User: The target is an AsnC/Lrp ligand binding domain-containing transcription regulator from Rhodobacterales: MSTCVFIQIRCKPGTTYKVAEEIALREIHSELYSTSGEYDLLMKLYIPGDEDVGKYINDHLLVIENIERSLTTMTFKVF

The starting binder is an antibody Fv: VH: QVQLVQSGAEVKKPGASVKVSCKAFGYTFTDHHMHWVRQAPGQGLEWVGWILPETGLTNYAQKFQGRVTMTRDTSISTAYMELSRLRSDDTAVYYCARRSKEDYGLDIWGQGTMVTVSS VL: DIQMTQSPSSVSASVGDRVTIACRASESVSRSLNWYQQRPGKAPQLLIYAASNLESGVPSRFSGSGSGTDFTLTINSLQPEDFATYYCQQRFSLPRTFGGGTKLEIK

Structure prediction before any mutation:
């Protein structure tokens, strides 16, 4: 069983499409969108239920170059 | 019903090319990487590559680099794999397989397309 | 490329037996390891994702374990439909690679 998580990603200026391509190459995302505001990308992903969420994100996402910040939002219930 | 339906069996001579199609039904085609995996008679599974239909981004196993081209037509929810300069050891069943958005495994497979390369 | 080595290449067992199949990666794949079942003449089917998580609809007699380089698939109380070939696959890095397969045959 997997946990649904949303991650907002802020990229170094001019690198948003490079980061998005790397996410796709690594097959990390369930859904991925460019966004306006303080963050450049919004990613929906599923993390296996027996994984540490922080470690999973560090190992799979935060190794990607040009990510300046990320904000993880855990989800609990779908309406 | 979510399913992948592939084109029919092909018989080719060495040096020719083959293009296998894989039509998706019952899900949003552009949301899921499409993988291609082959299996020679009596042998194991071999990953050929994938395409992300939304962007056309591809990645190929080094063994097939320069001989394989993966494309898609999003208007008809169809992925294609073309393998050129065929040799007898390309004889195999070629599968397309969808990547799940939830567990990232290959959760839906086509029925397979037999490609036979013989002189 | 990360090489995946399965052992044994084949195993003979009886209905009701417990069988363990090993998969070893040439370098760490963390928990990014899937197991597929392929019955004769059929396309593969996903059994286990992320080392130990059962795909929806997979019987609880299947279990997976491991992390890093050493992984196992265990089948408790074999059923007739479990006689098939089993493949591990890593999705930690590109290119994706499969193990050579383990054929489970009826004794």
């Amino acid at each position: 069983m997997s946990t649904c998580v949303f991650i907002q990603i802020r990229c170094k200026p001019g690198t948003t499409y490079k980061v998005a391509e790397e996410i796709a190459l690594r097959e990390i995302h369930s859904e991925l969108y460019s966004t306006s505001g303080e963050y450049d990308l919004l990613m929906k992903l599923y993390i296996p239920g027996d994984e540490d969420v922080g470690k999973y994100i560090n190992d799979h996402l935060l190794v990607i170059e040009n990510i300046e910040r990320s904000l993880t939002t855990m989800t609990f219930k779908v309406f | 019903q979510v399913q992948l339906v592939q084109s029919g069996a092909e018989v080719k001579k060495p040096g020719a090319s083959v293009k296998v199609s894989c039509k998706a039904f019952g899900y949003t085609f552009t949301d899921h990487h499409m993988h291609w995996v082959r299996q020679a008679p009596g042998q194991g599974l071999e990953w050929v590559g994938w395409i992300l239909p939304e962007t056309g981004l591809t990645n190929y196993a080094q063994k097939f680099q320069g001989r394989v081209t993966m494309t898609r037509d999003t208007s008809i929810s169809t992925a294609y794999m073309e393998l050129s300069r065929l040799r007898s050891d390309d004889t195999a069943v070629y599968y397309c397989a969808r990547r799940s958005k939830e567990d990232y495994g290959l959760d839906i497979w086509g029925q397979g397309t037999m490609v036979t390369v013989s002189s | 490329d990360i090489q995946m080595t399965q052992s044994p290449s084949s195993v003979s067992a009886s209905v009701g037996d417990r069988v363990t199949i090993a998969c070893r990666a040439s370098e760490s794949v963390s928990r990014s390891l899937n197991w597929y079942q392929q019955r004769p003449g059929k396309a593969p089917q996903l059994l286990i994702y992320a080392a130990s998580n059962l795909e929806s609809g997979v019987p609880s007699r299947f279990s997976g374990s491991g992390s890093g380089t050493d992984f196992t698939l265990t089948i408790n109380s074999l059923q007739p439909e479990d006689f098939a070939t089993y493949y591990c696959q890593q999705r930690f890095s590109l290119p994706r690679t499969f193990g050579g397969g383990t054929k489970l045959e009826i004794k």

Where do they meet?

Reply: The site centers on the target's E27, I28 and H29 loop, flanked by a helix carrying A24 and L25 and by strand residues S30 and Y46. It extends to target P48, D50, E51 and H60. I call the binder's heavy and light chains HC and LC, and number each sequentially rather than by an antibody scheme. Every structure here, and every gain, loss or tie, is computed rather than measured.

User: What does LC N53K do?

Reply: LC N53K leaves computed binding about level, so the starting sequence remains the working design. This CDR-L2 asparagine hydrogen-bonds to target D50. Lysine forms a salt bridge there instead, but LC S52 loses its own bond to D50, so the changes may cancel.

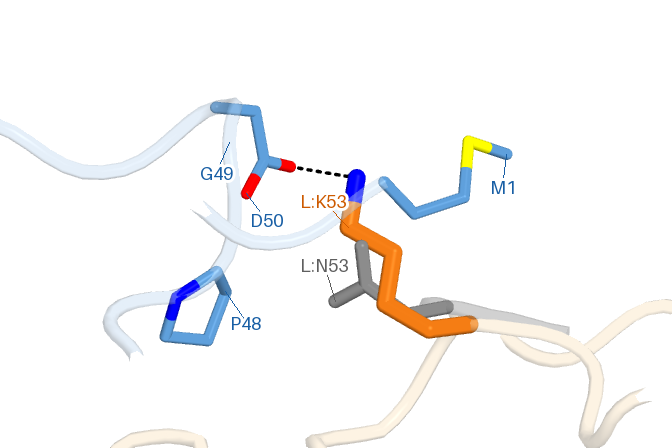
LC N53K near target P48 and D50, with the old side chain gray, the new one orange and target residues blue. The close-ups each come from a single predicted structure, whose polar contacts are dashed; the text follows the consensus of the predictions, so the two can differ.

User: How about HC Y104W?

Reply: HC Y104W is predicted to diminish binding and is dropped. The CDR-H3 tyrosine hydrogen-bonds to the backbone of target I28 and Y46 and rests against I28 and H29. Tryptophan touches I28 and L45 without those bonds. Its larger ring may fit this spot less well.

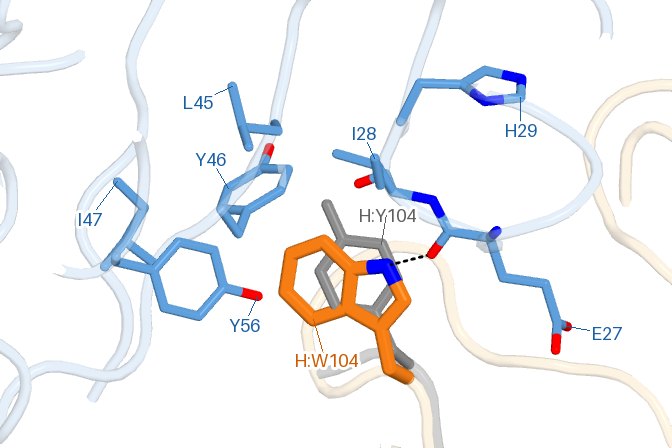
HC Y104W among target I28, H29, L45 and Y46.

User: And HC W50N?

Reply: Predicted binding hardly moves with HC W50N, and tryptophan stays. In CDR-H2, its ring lies against target L25 and E27, whereas asparagine hydrogen-bonds to E27. Elsewhere, LC F92 meets target H60 and HC K101 loses its salt bridge to target E31. The trades appear to balance.

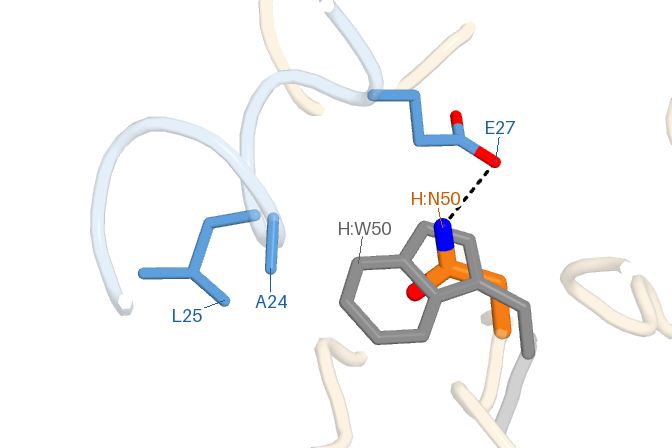
HC W50N beside target A24, L25 and E27.

User: What happens with HC H35R?

Reply: HC H35R is predicted to destabilize the complex severely, so it is discarded. The CDR-H1 histidine hydrogen-bonds to target E27. Arginine might seem a natural partner for glutamate, but the variant cannot be placed reliably, leaving its contacts unknown. One possibility is that the longer side chain lacks room.

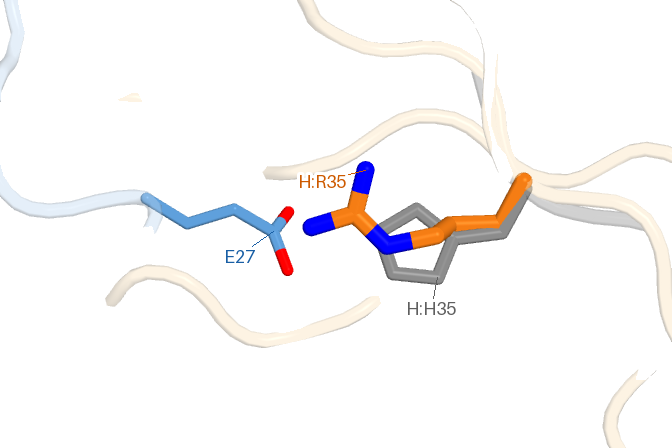
HC H35R overlaid on the earlier design's pose, beside target E27.

User: What about HC H33F?

Reply: Computed binding goes up with HC H33F, which becomes the working design. This CDR-H1 histidine bonds to the backbone of target A24 and touches E27. Phenylalanine gives up the bond but covers A24, E27 and H29, suggesting that broad aromatic contact is worth more here.

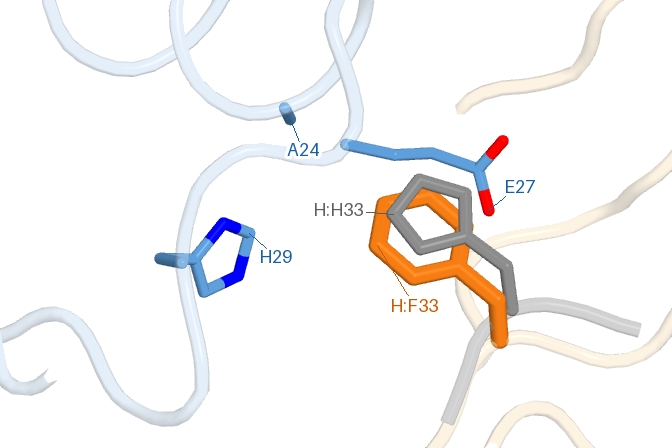
HC H33F with target A24, E27 and H29.

User: How does HC K101N fare?

Reply: HC K101N is predicted to boost binding and is carried forward. This CDR-H3 position loses its salt bridge to target E31 but keeps its backbone hydrogen bond to S30. Asparagine also nestles against S30, and HC Y104 gains a bond to that same serine. A closer fit there may outweigh the charge pair.

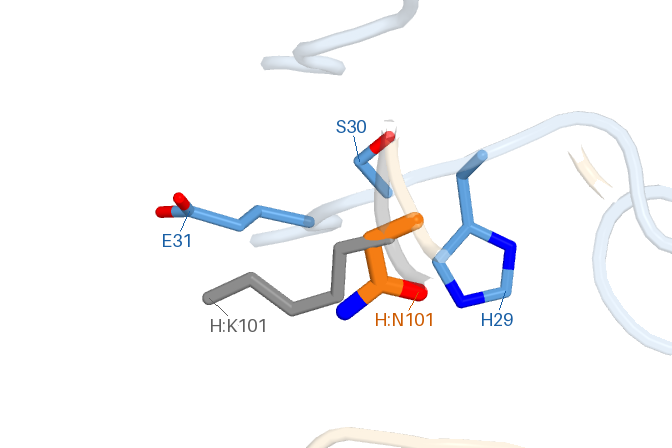
HC K101N alongside target H29, S30 and E31.

User: What comes of LC S32D + LC L94K?

Reply: LC S32D + LC L94K is predicted to stabilize the complex, and both swaps join the working design. In CDR-L1, serine only grazes target H60, while aspartate hydrogen-bonds to it, a good use of a carboxylate. In CDR-L3, leucine brushes target L25, and lysine finds no lasting partner in this variant. The new bond is a plausible cause, but neither swap is tested alone.

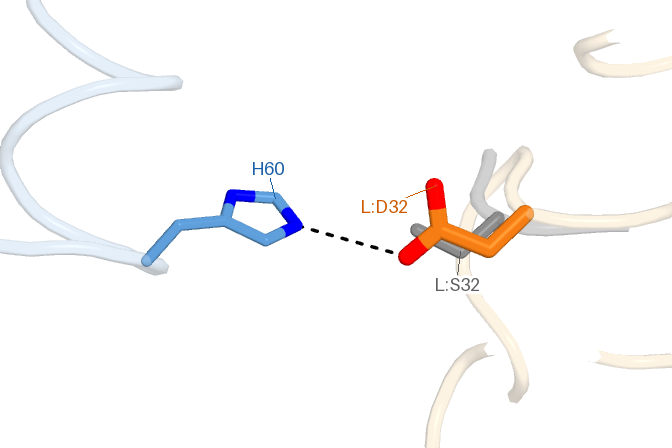
LC S32D next to target H60.

User: And HC R99L?

Reply: Computed binding goes down sharply with HC R99L, so arginine stays. From CDR-H3, it hydrogen-bonds to the backbone of target E27 and H29. Leucine can only lean against E27, and HC N101 and HC Y104 also lose their bonds to target S30. New contacts, including HC E102 with target S2, do not compensate. Arginine seems to hold this loop against the target.

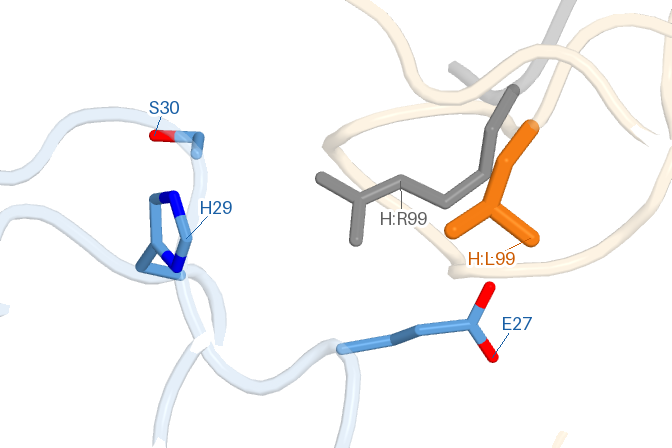
HC R99L facing target E27, H29 and S30.

User: What does HC L52V + HC Y104G give?

Reply: HC L52V + HC Y104G is predicted to diminish binding greatly, and neither swap is kept. The CDR-H2 leucine has only faint contact with target A24 and H29, which valine loses. Glycine removes the tyrosine's bonds to target S30 and the Y46 backbone, along with its ring contact with Y46. HC N101 also lets go of S30. Losing the ring is the likelier cause, though the pair does not separate the effects.

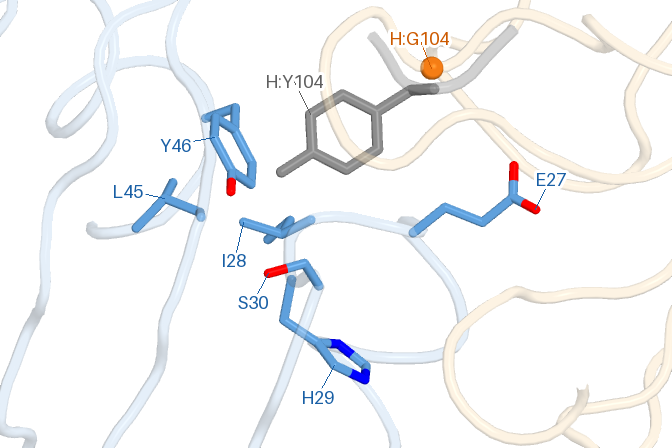
HC Y104G near target H29, S30 and Y46.

User: How about HC N101T + LC A50V?

Reply: With HC N101T + LC A50V, computed binding goes down steeply, and the working design is unchanged. Threonine still touches target S30 but lacks the backbone bond, and HC Y104 loses its S30 bond and its packing against target Y46. In CDR-L2, valine meets target P48 as alanine does, while LC S52 loses its bond to target D50. Either branched side chain could be disturbing its neighbors.

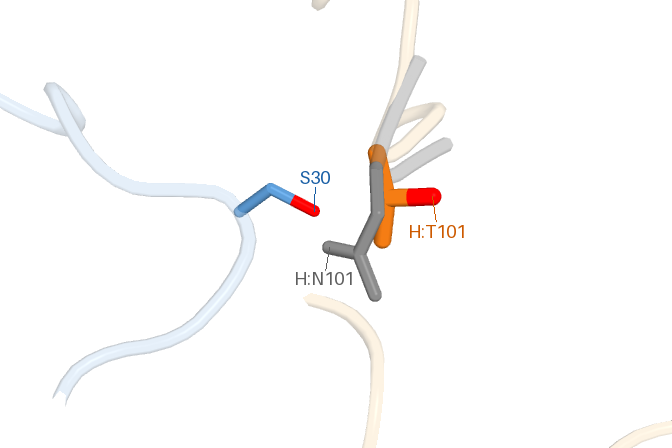
HC N101T beside target S30.

User: What about HC R99G + LC Y49L?

Reply: HC R99G + LC Y49L is predicted to destabilize the complex badly and is set aside. Glycine forfeits the bonds to the target's E27 and H29 backbone, and the neighboring bonds to S30 vanish again. LC Y49, a framework residue, only skims target M1 and S2, and leucine makes no consistent contact. The resemblance to HC R99L points to the missing arginine, without clearing the LC swap.

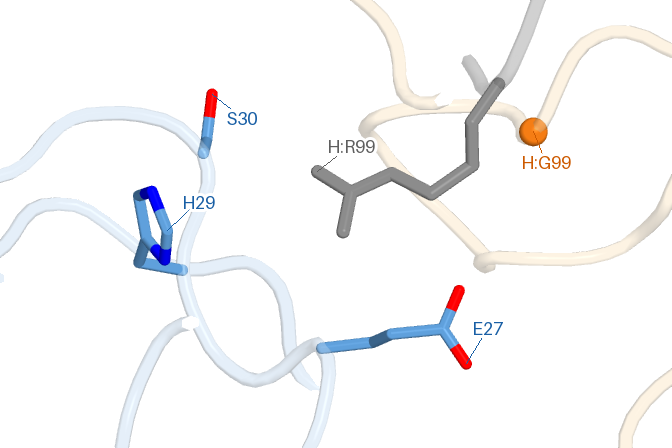
HC R99G with target E27, H29 and S30.

User: What happens with HC F33Y + HC E54I + HC Y104F?

Reply: HC F33Y + HC E54I + HC Y104F makes no appreciable difference to predicted binding and is not adopted. HC Y33 keeps the ring contacts and adds a bond to the backbone of target A24. HC F104, lacking a hydroxyl, gives up the bonds to target S30 and Y46 and sits against H29 and L45. HC position 54, in CDR-H2, has no persistent contact either way. Gains and losses may offset each other.

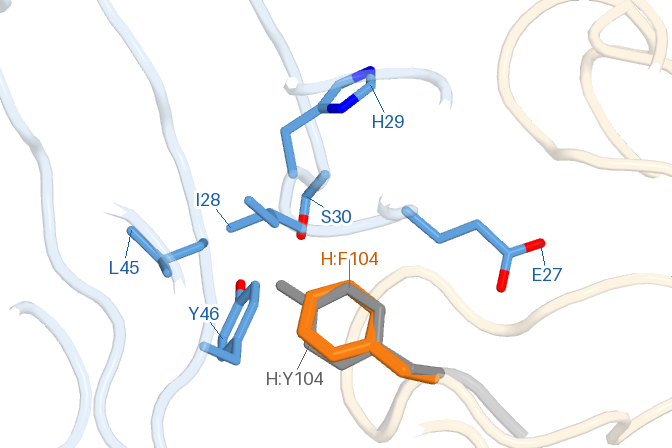
HC Y104F among target H29, S30, L45 and Y46.

User: And HC F33Y + HC Y104F + LC P95S?

Reply: HC F33Y + HC Y104F + LC P95S is predicted to boost binding and becomes the working design. Again HC Y33 adds the bond to target A24, while HC F104 sheds the tyrosine's bonds and rests on target H29. Neither proline nor serine at LC 95 holds a target contact, but neighboring LC K94 now reaches target L25, close to the like-charged R26. Serine may let CDR-L3 settle differently, though the contacts do not establish why this combination gains.

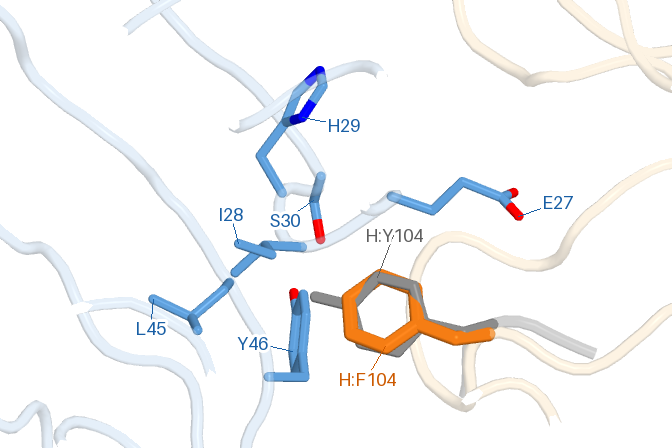
HC Y104F near target I28, H29, S30 and Y46.

User: What does HC F104Y + LC D32S do?

Reply: Computed binding holds roughly steady with HC F104Y + LC D32S, so neither reversal is kept. Tyrosine retains contact with target H29 and regains bonds to S30 and the backbone of I28 and Y46. Serine still bonds to target H60 but loses aspartate's packing there. The swaps could offset each other or both matter little; extra hydrogen bonds do not guarantee a predicted gain.

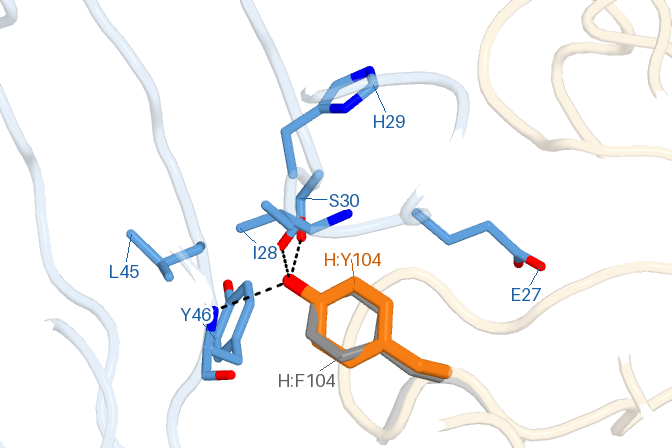
HC F104Y with target I28, H29, S30 and Y46.

User: How does HC E54I fare alone?

Reply: HC E54I leaves predicted binding essentially unchanged, and glutamate stays. Neither side chain engages the target consistently, and an added contact between HC F104 and target I28 brings no evident benefit.

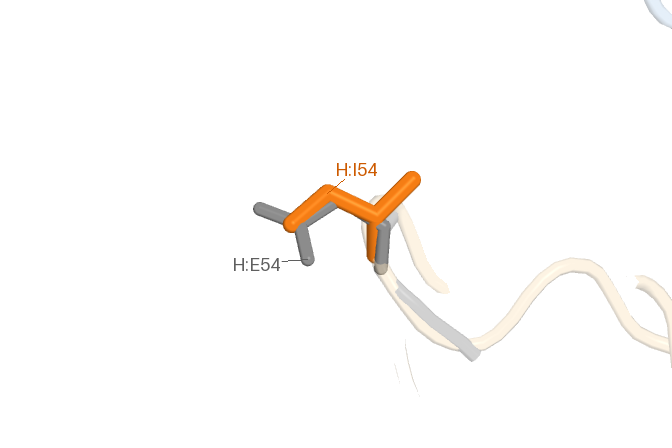
HC E54I, with no target residue near enough to draw.

User: Which design is best overall?

Reply: The best carries HC H33Y + HC K101N + HC Y104F + LC S32D + LC L94K + LC P95S. Its computed binding is far above that of the start, and its interface is confidently predicted.

Its sequence is: VH: QVQLVQSGAEVKKPGASVKVSCKAFGYTFTDHYMHWVRQAPGQGLEWVGWILPETGLTNYAQKFQGRVTMTRDTSISTAYMELSRLRSDDTAVYYCARRSNEDFGLDIWGQGTMVTVSS VL: DIQMTQSPSSVSASVGDRVTIACRASESVSRDLNWYQQRPGKAPQLLIYAASNLESGVPSRFSGSGSGTDFTLTINSLQPEDFATYYCQQRFSKSRTFGGGTKLEIK

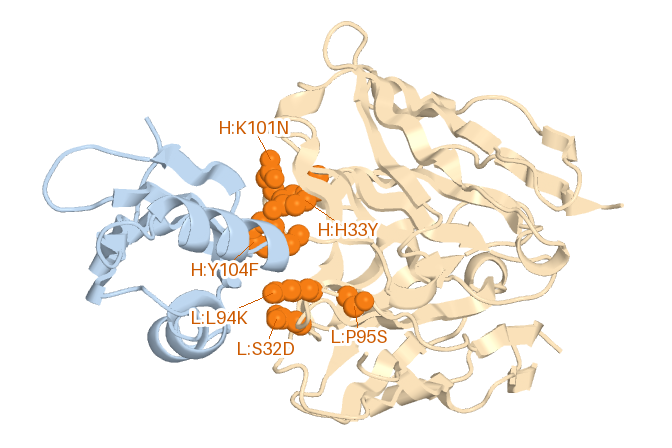
The whole final complex, with the target pale blue, the binder pale orange and side chains that differ from the start as orange spheres.

User: What does this target want from a binder?

Reply: The predictions favor a polar grip on the target's E27 loop. HC H35 and LC R96 engage the carboxylate, while HC R99 and LC R91 bond to the backbone. Around that core they favor phenylalanine or tyrosine at HC 33 and HC 104, and asparagine at HC 101 against target S30.

At the edges of the final model, LC R31 pairs with target D50 and E51, LC K94 pairs with target E22, and LC D32 bonds to target H60, though their separate contributions are unresolved. The swaps tried at HC 50, HC 54 and LC 53 are tolerated.

The predictions argue against replacing HC R99, putting arginine at HC 35, or enlarging HC 104 to tryptophan. Glycine at HC 104, threonine at HC 101 and valine at LC 50 also look risky, although that evidence comes only from paired swaps.